User: The target is an integrase zinc-binding domain-containing protein from Nostocales, possibly just one domain of it.

Target sequence: MSEQHLEVLSIKRSHDSSDGSLLQFLREHEKKISGRGLTKIVLNTLRTYWWPNVLKRQGADKNTLEIAVMYSVSHLEIQISLLKHLLK

Starting minibinder: SEEAMVEMFKIAIKKVIKRAKKTGDKDLKEVGDILKDLKKAFKKGTDDEFRKQLKKLVKVLRDADLSVETLILLYNNLNDFKEEYLKYLQ

A model of the two together, with the target as the first chain:
């Protein structure tokens, strides 16, 4: 009898640490930043950085992989612009 | 589903055009036009044209001078697109 296997990511950091401050910021600003829950914010970040590599490993064809890469690059261009705004 | 993807395009296009009109931002108007072309390519099933329009989007986003509010809008729309597009490919 097979069981459904779930992948889990659990992140725990001290309230007083630099990483703890990051997590507090994300929780406090999740609706303002994305209109989405914390889980979606984290997953979207990981998808942007890693999903094209996952597709490559899975044997995705060239066109599918290129589309995934261009989606990720689009997100990164927006993030670069948002970071530049922090210095304005 | 295809219907979910088309609806996502319609919503994103409406939001982008509304903001482009409000702000007078010509770069954002071009983003809206590219989104319309992406929707058209998606509905026709022409992956090469879809990829071509994504490349145009990258160039516009790189060169544009958009407000923080507009950038957040686009970021959220692209995340919604990516999520639905990945489901569609399954």
């Amino acid at each position: 009898m097979s069981e459904q296997h779930l992948e889990v990511l659990s992140i725990k950091r001290s309230h007083d640490s630099s990483d703890g401050s990051l997590l507090q910021f994300l929780r406090e600003h999740e609706k303002k930043i994305s209109g989405r829950g914390l889980t979606k914010i984290v997953l979207n970040t990981l998808r942007t950085y890693w999903w094209p590599n996952v597709l490559k490993r899975q044997g995705a064809d060239k066109n599918t992989l290129e589309i995934a890469v261009m989606y990720s690059v689009s997100h990164l261009e927006i993030q670069i612009s948002l970071l530049k705004h922090l210095l304005k | 589903s295809e219907e979910a993807m088309v609806e996502m395009f319609k919503i994103a296009i409406k939001k982008v055009i509304k903001r482009a009109k409000k702000t007078g931002d010509k770069d954002l108007k071009e983003v809206g036009d590219i989104l319309k072309d992406l929707k058209k390519a998606f509905k026709k099933g022409t992956d090469d044209e879809f990829r071509k329009q994504l490349k145009k989007l990258v160039k516009v986003l790189r060169d544009a001078d958009l407000s923080v509010e507009t950038l957040i809008l686009l970021y959220n729309n692209l995340n919604d697109f990516k999520e639905e597009y990945l489901k569609y490919l399954q």

Every structure and binding outcome here is a prediction, not a measurement.

The binder's Val68 rests against target His85. What does Val68Tyr do?

Expert: Predicted binding is about the same, so the starting design remains the current lead. Tyrosine reaches target Leu82 as well as His85, without an evident benefit.

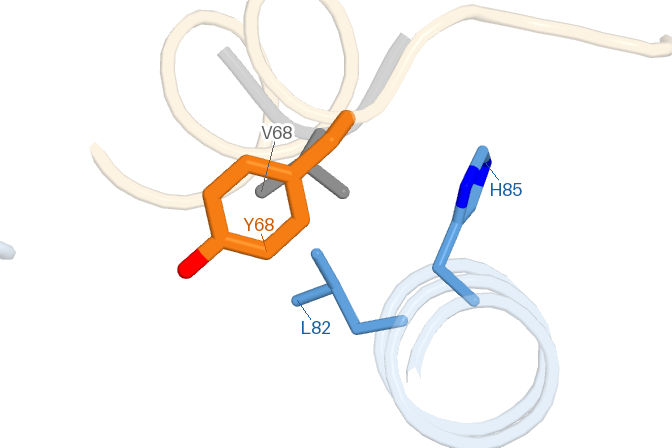
Val68Tyr beside target Leu82 and His85, with the old side chain gray, the new one orange and target residues blue. Here and below, any dashes link polar atoms that lie close in one sampled model; the description keeps to bonds found in a majority of the models.

User: What about Arg51Ile? In helix 3, this arginine hydrogen-bonds to target Asn63 and forms a salt bridge with Glu66.

Expert: This mutant is predicted to bind far better and becomes the current lead. Isoleucine gives up both polar interactions and lies against target Asn63, Glu66 and Ile67. A compact hydrophobic side chain probably suits the surface around Ile67 better than a flexible, charged one.

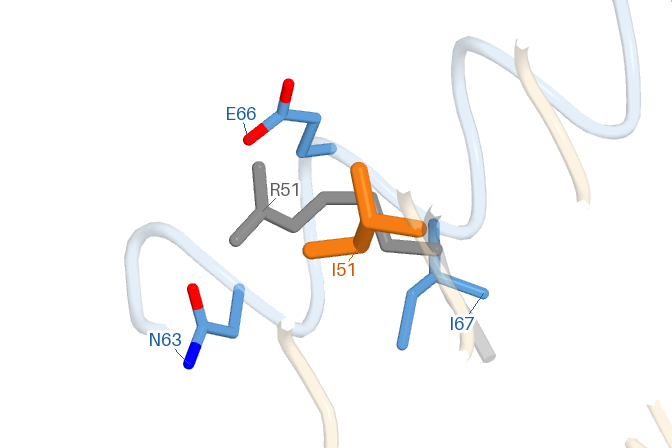
Arg51Ile with target Asn63, Glu66 and Ile67.

User: How does Phe50Tyr/Leu86Ile fare? Phe50 touches target Ile67, and Leu86 meets target Arg47 and Trp51.

Expert: The pair is computed to be favorable, and both substitutions are carried forward. Those contacts persist, while Tyr50 adds a hydrogen bond to target Tyr71. The new hydroxyl may explain the gain, but neither substitution is assessed alone.

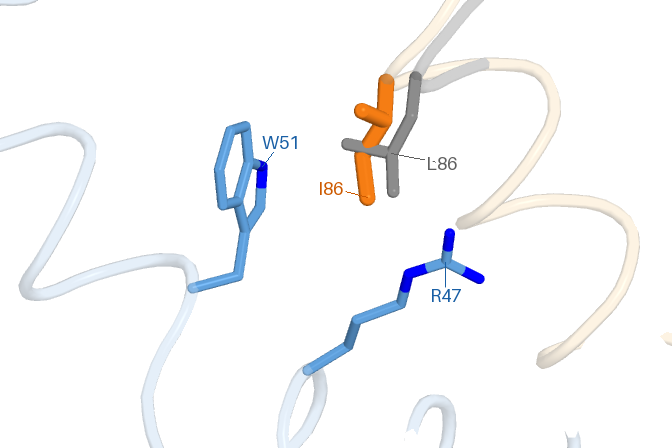
Leu86Ile with target Arg47 and Trp51.

User: Binder Asp48 only grazes target Asn63. Does Asp48Gln matter?

Expert: It is computed to be neutral, so Asp48 stays. Glutamine is just as marginal a partner for target Asn63, suggesting that this position contributes little.

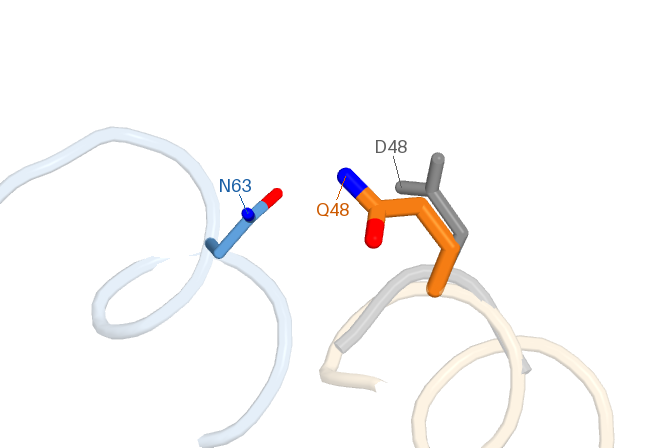
Asp48Gln near target Asn63.

User: And Leu74Met, where the leucine makes scant contact with target Ile78?

Expert: Predicted binding hardly moves, and the current lead stands. Methionine also just brushes target Ile78, so its flexibility seems to offer nothing extra.

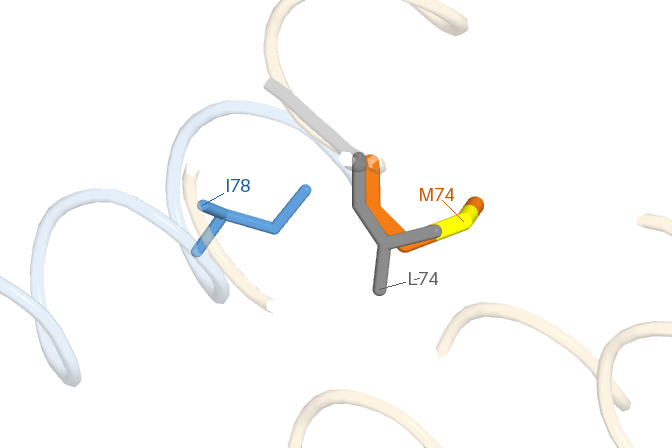
Leu74Met near target Ile78.

User: Binder Leu89 sits against target Leu55 and Thr64. What happens with Leu89Met?

Expert: The complex is predicted to be about as stable, and leucine is retained. Methionine loses target Leu55 and scarcely reaches Thr64, while binder Leu54 gains contact with target Tyr71. Either these changes offset each other or this end of helix 4 matters little.

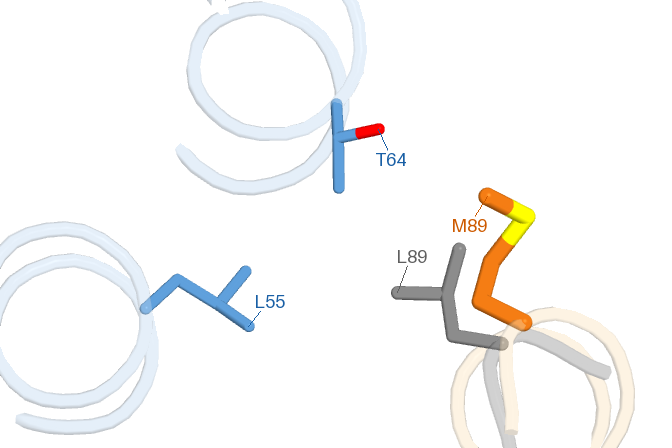
Leu89Met with target Leu55 and Thr64.

User: What of Asn79Gln? The asparagine touches target Asn44 and His75, hydrogen-bonding to the latter.

Expert: No real difference is predicted, so Asn79 remains. Glutamine hydrogen-bonds to target Asn44 and, through its backbone, to His75, while binder Glu83 gains a salt bridge with target Arg47. The polar network appears to rearrange without improving.

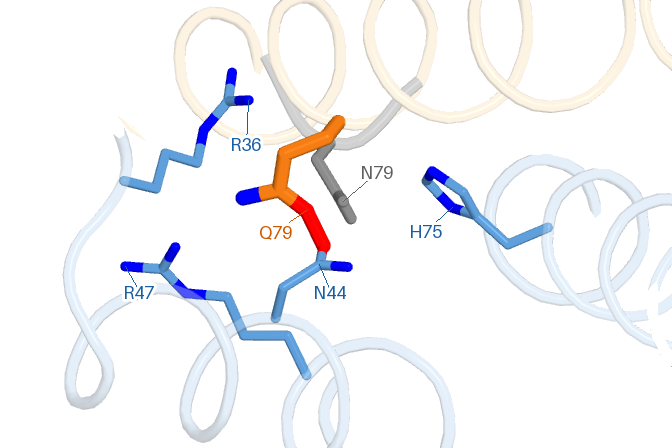
Asn79Gln among target Arg36, Asn44, Arg47 and His75.

User: Binder Arg62 forms a salt bridge with target Glu77. How does Arg62His compare?

Expert: It comes out level in predicted binding and is not adopted. Histidine stays against target Glu77 and offers a hydrogen bond, which may compensate for the lost salt bridge.

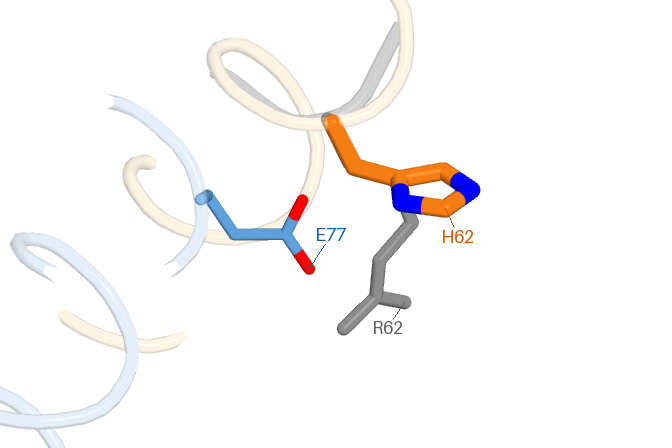
Arg62His beside target Glu77.

User: What about Met5Leu/Arg62Asn? Met5, in helix 1, skims target Tyr71, and Arg62 pairs with target Glu77.

Expert: Together they are predicted to destabilize the complex, so neither is kept. Leu5 has no lasting target contact, and Asn62 hydrogen-bonds to target Glu77. Since histidine is tolerated, losing the salt bridge seems an insufficient explanation. Asparagine's smaller size or the change in helix 1 could be responsible.

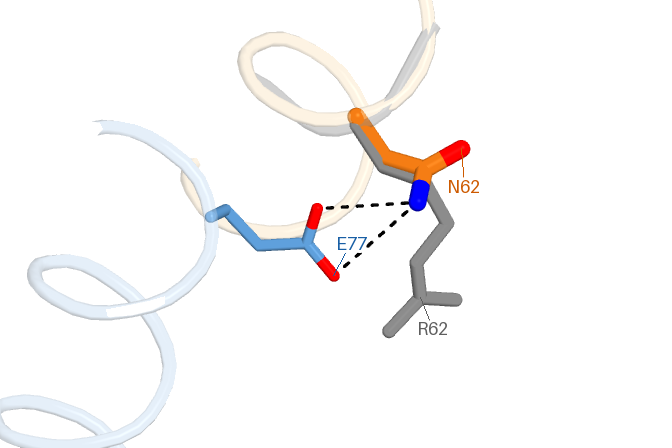
Arg62Asn beside target Glu77.

User: In helix 4, binder Leu71 nestles against target Ile78, Ser81 and Leu82. What does Leu71Ile do?

Expert: The mutant is predicted to bind worse, and leucine stays. Isoleucine touches target Ser81, Leu82 and His85 but loses Ile78, and binder Phe81 loses contact with target Tyr71. Branching nearer the backbone probably fits this hydrophobic patch less well.

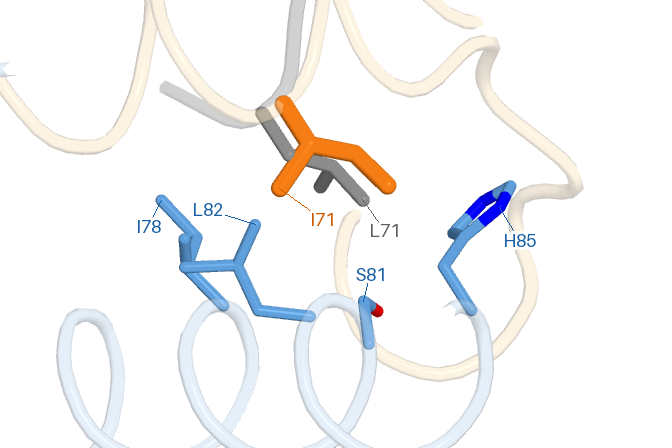
Leu71Ile with target Ile78, Ser81, Leu82 and His85.

User: Binder Lys82 hydrogen-bonds to target Thr48 and leans on Tyr71. How about Lys82Tyr?

Expert: The computed effect is negligible, leaving the current lead in place. The ring meets target Arg47, Trp51, Tyr71 and Ser72, with hydrogen bonds to Ser72 and the backbone of Ala68. These broader contacts do not explain the flat result.

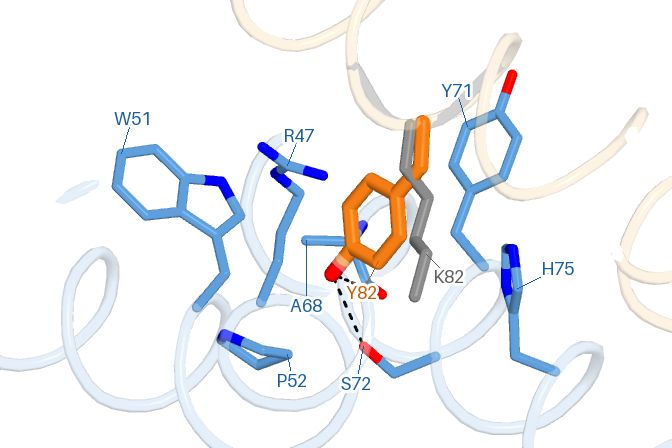
Lys82Tyr among target Arg47, Trp51, Pro52, Ala68, Tyr71, Ser72 and His75.

User: What does Leu71Val do to the leucine's site at target Ile78, Ser81 and Leu82?

Expert: It is computed to be strongly unfavorable and is dropped. The binder cannot be placed reliably, so there are no contacts to describe. Valine branches as isoleucine does but is smaller, which suggests that both leucine's shape and its reach matter.

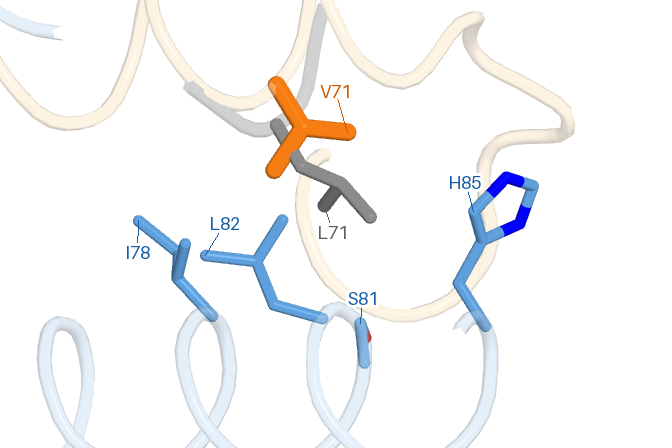
Leu71Val with target Ile78, Ser81, Leu82 and His85.

User: And Leu61Met/Lys82Ser? Leu61 contacts target Ser74 and Ile78, while Lys82 engages target Thr48 and Tyr71.

Expert: Worse binding is predicted, so the current lead is unchanged. Met61 keeps target Ile78 but loses Ser74, and Ser82 only grazes target Tyr71 and His75. Looser packing at either site could account for the decline.

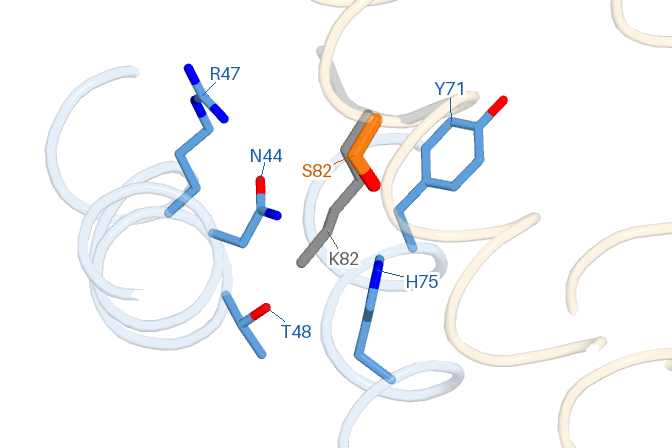
Lys82Ser among target Asn44, Arg47, Thr48, Tyr71 and His75.

User: Binder Asp47 hydrogen-bonds to target Asn63. What follows from Asp47Glu?

Expert: Predicted stability is essentially unaltered, and Asp47 is retained. Glutamate preserves the charge and the bond to target Asn63, so the extra length seems unimportant.

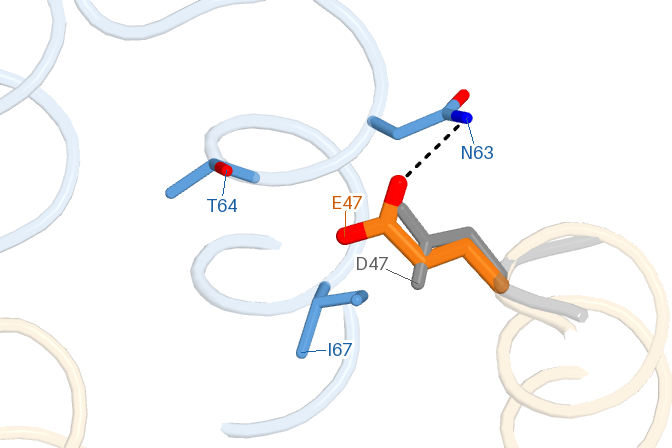
Asp47Glu with target Asn63, Thr64 and Ile67.

User: How does Tyr75Arg fare? The tyrosine lies against target His75 and Ile78.

Expert: This substitution is predicted to stabilize the complex and joins the current lead. Arginine forms a salt bridge with target Glu30 and touches Leu82, while binder Lys82 gains contact with target Arg47. Reaching an acidic partner likely outweighs the lost aromatic packing.

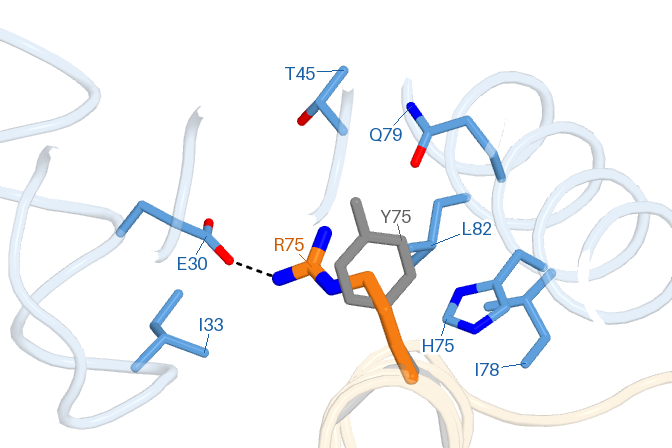
Tyr75Arg among target Glu30, Ile33, Thr45, His75, Ile78, Gln79 and Leu82.

User: What about Phe81Leu/Lys82Glu? Phe81 touches target Tyr71, and Lys82 now meets target Arg47 and hydrogen-bonds to Ser72.

Expert: The double mutant is predicted to bind better and takes over as the current lead. Leu81 hardly reaches target Tyr71, whereas Glu82 contacts target Arg47 and Tyr71 and hydrogen-bonds to His75. Binder Asn76 also gains contact with target Arg36 and a hydrogen bond to the Ser34 backbone. Replacing a positive charge near target Arg47 may relieve repulsion, though no salt bridge appears there and the substitutions' effects cannot be separated.

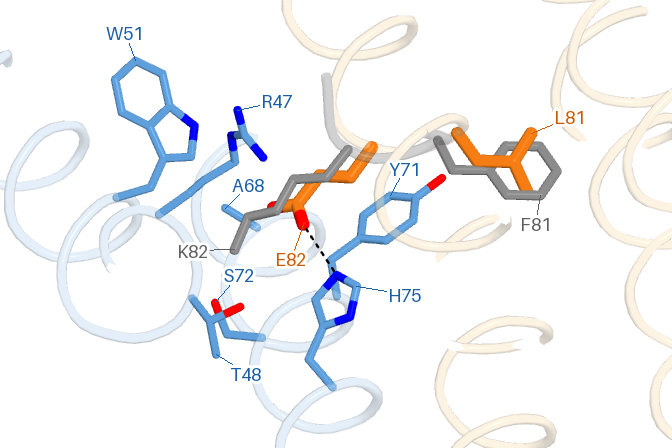
Phe81Leu/Lys82Glu among target Arg47, Thr48, Trp51, Ala68, Tyr71, Ser72 and His75.

User: And Phe9Leu/Leu81Ile? Phe9 has no consistent target contact, and Leu81 just brushes target Tyr71.

Expert: The pair is computed to be neutral and is not carried forward. Leu9 stays out of the interface, while Ile81 settles against target Tyr71 with no apparent net gain.

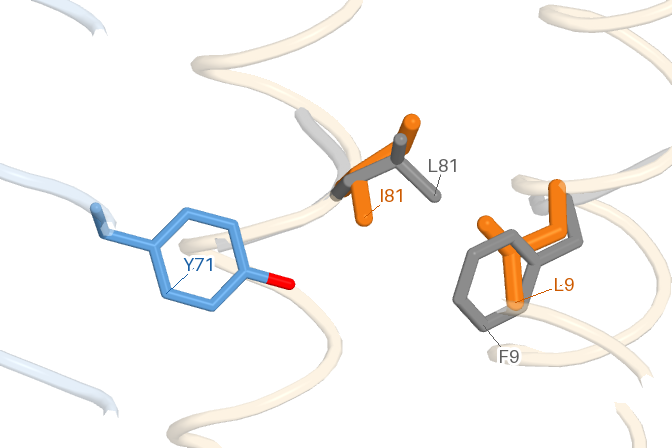
Phe9Leu/Leu81Ile with target Tyr71.

User: Which design comes out best overall?

Expert: The mutant carrying Phe50Tyr/Arg51Ile/Tyr75Arg/Phe81Leu/Lys82Glu/Leu86Ile is predicted to bind far better than the start, with a confidently modelled interface.

Its sequence: SEEAMVEMFKIAIKKVIKRAKKTGDKDLKEVGDILKDLKKAFKKGTDDEYIKQLKKLVKVLRDADLSVETLILLRNNLNDLEEEYIKYLQ

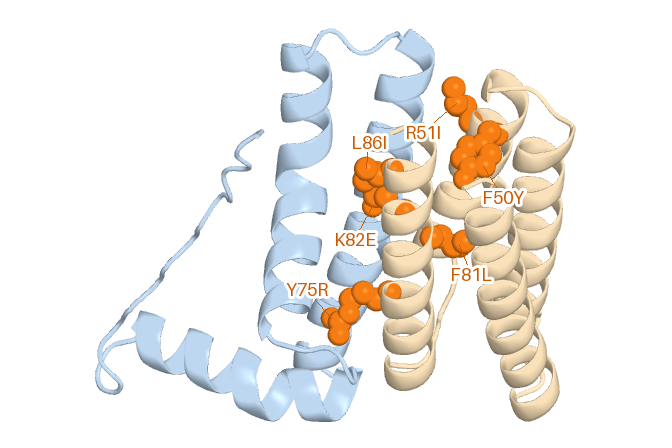
The whole final complex, with the target pale blue, the binder pale orange and side chains that differ from the start as orange spheres.

User: What does this target want from a binder?

Expert: The predictions favor hydrophobic packing along the target helix bearing Ile67, Met70, Tyr71, Ile78 and Leu82. The binder supplies it through Tyr50, Ile51, Leu54, Val58 and Leu61 in helix 3 and Leu71 in helix 4, with Ile86 covering target Trp51 nearby. The clearest preferences are isoleucine over arginine at binder position 51 and leucine at 71.

Around that core, they favor complementary polar groups, notably binder Arg75 opposite target Glu30. Binder Lys55, Arg62, Asp65, Asp80 and Glu83 pair with target Glu66, Glu77, Lys88, Arg36 and Lys40, respectively, although histidine also serves at 62. Phe50Tyr/Leu86Ile and Phe81Leu/Lys82Glu are supported only as pairs.

The predictions argue against isoleucine and especially valine at binder position 71, and against the combinations Met5Leu/Arg62Asn and Leu61Met/Lys82Ser. Simply adding contacts, as tyrosine does at binder position 68 or 82, brings no computed gain, so matching shape and charge appears to matter more.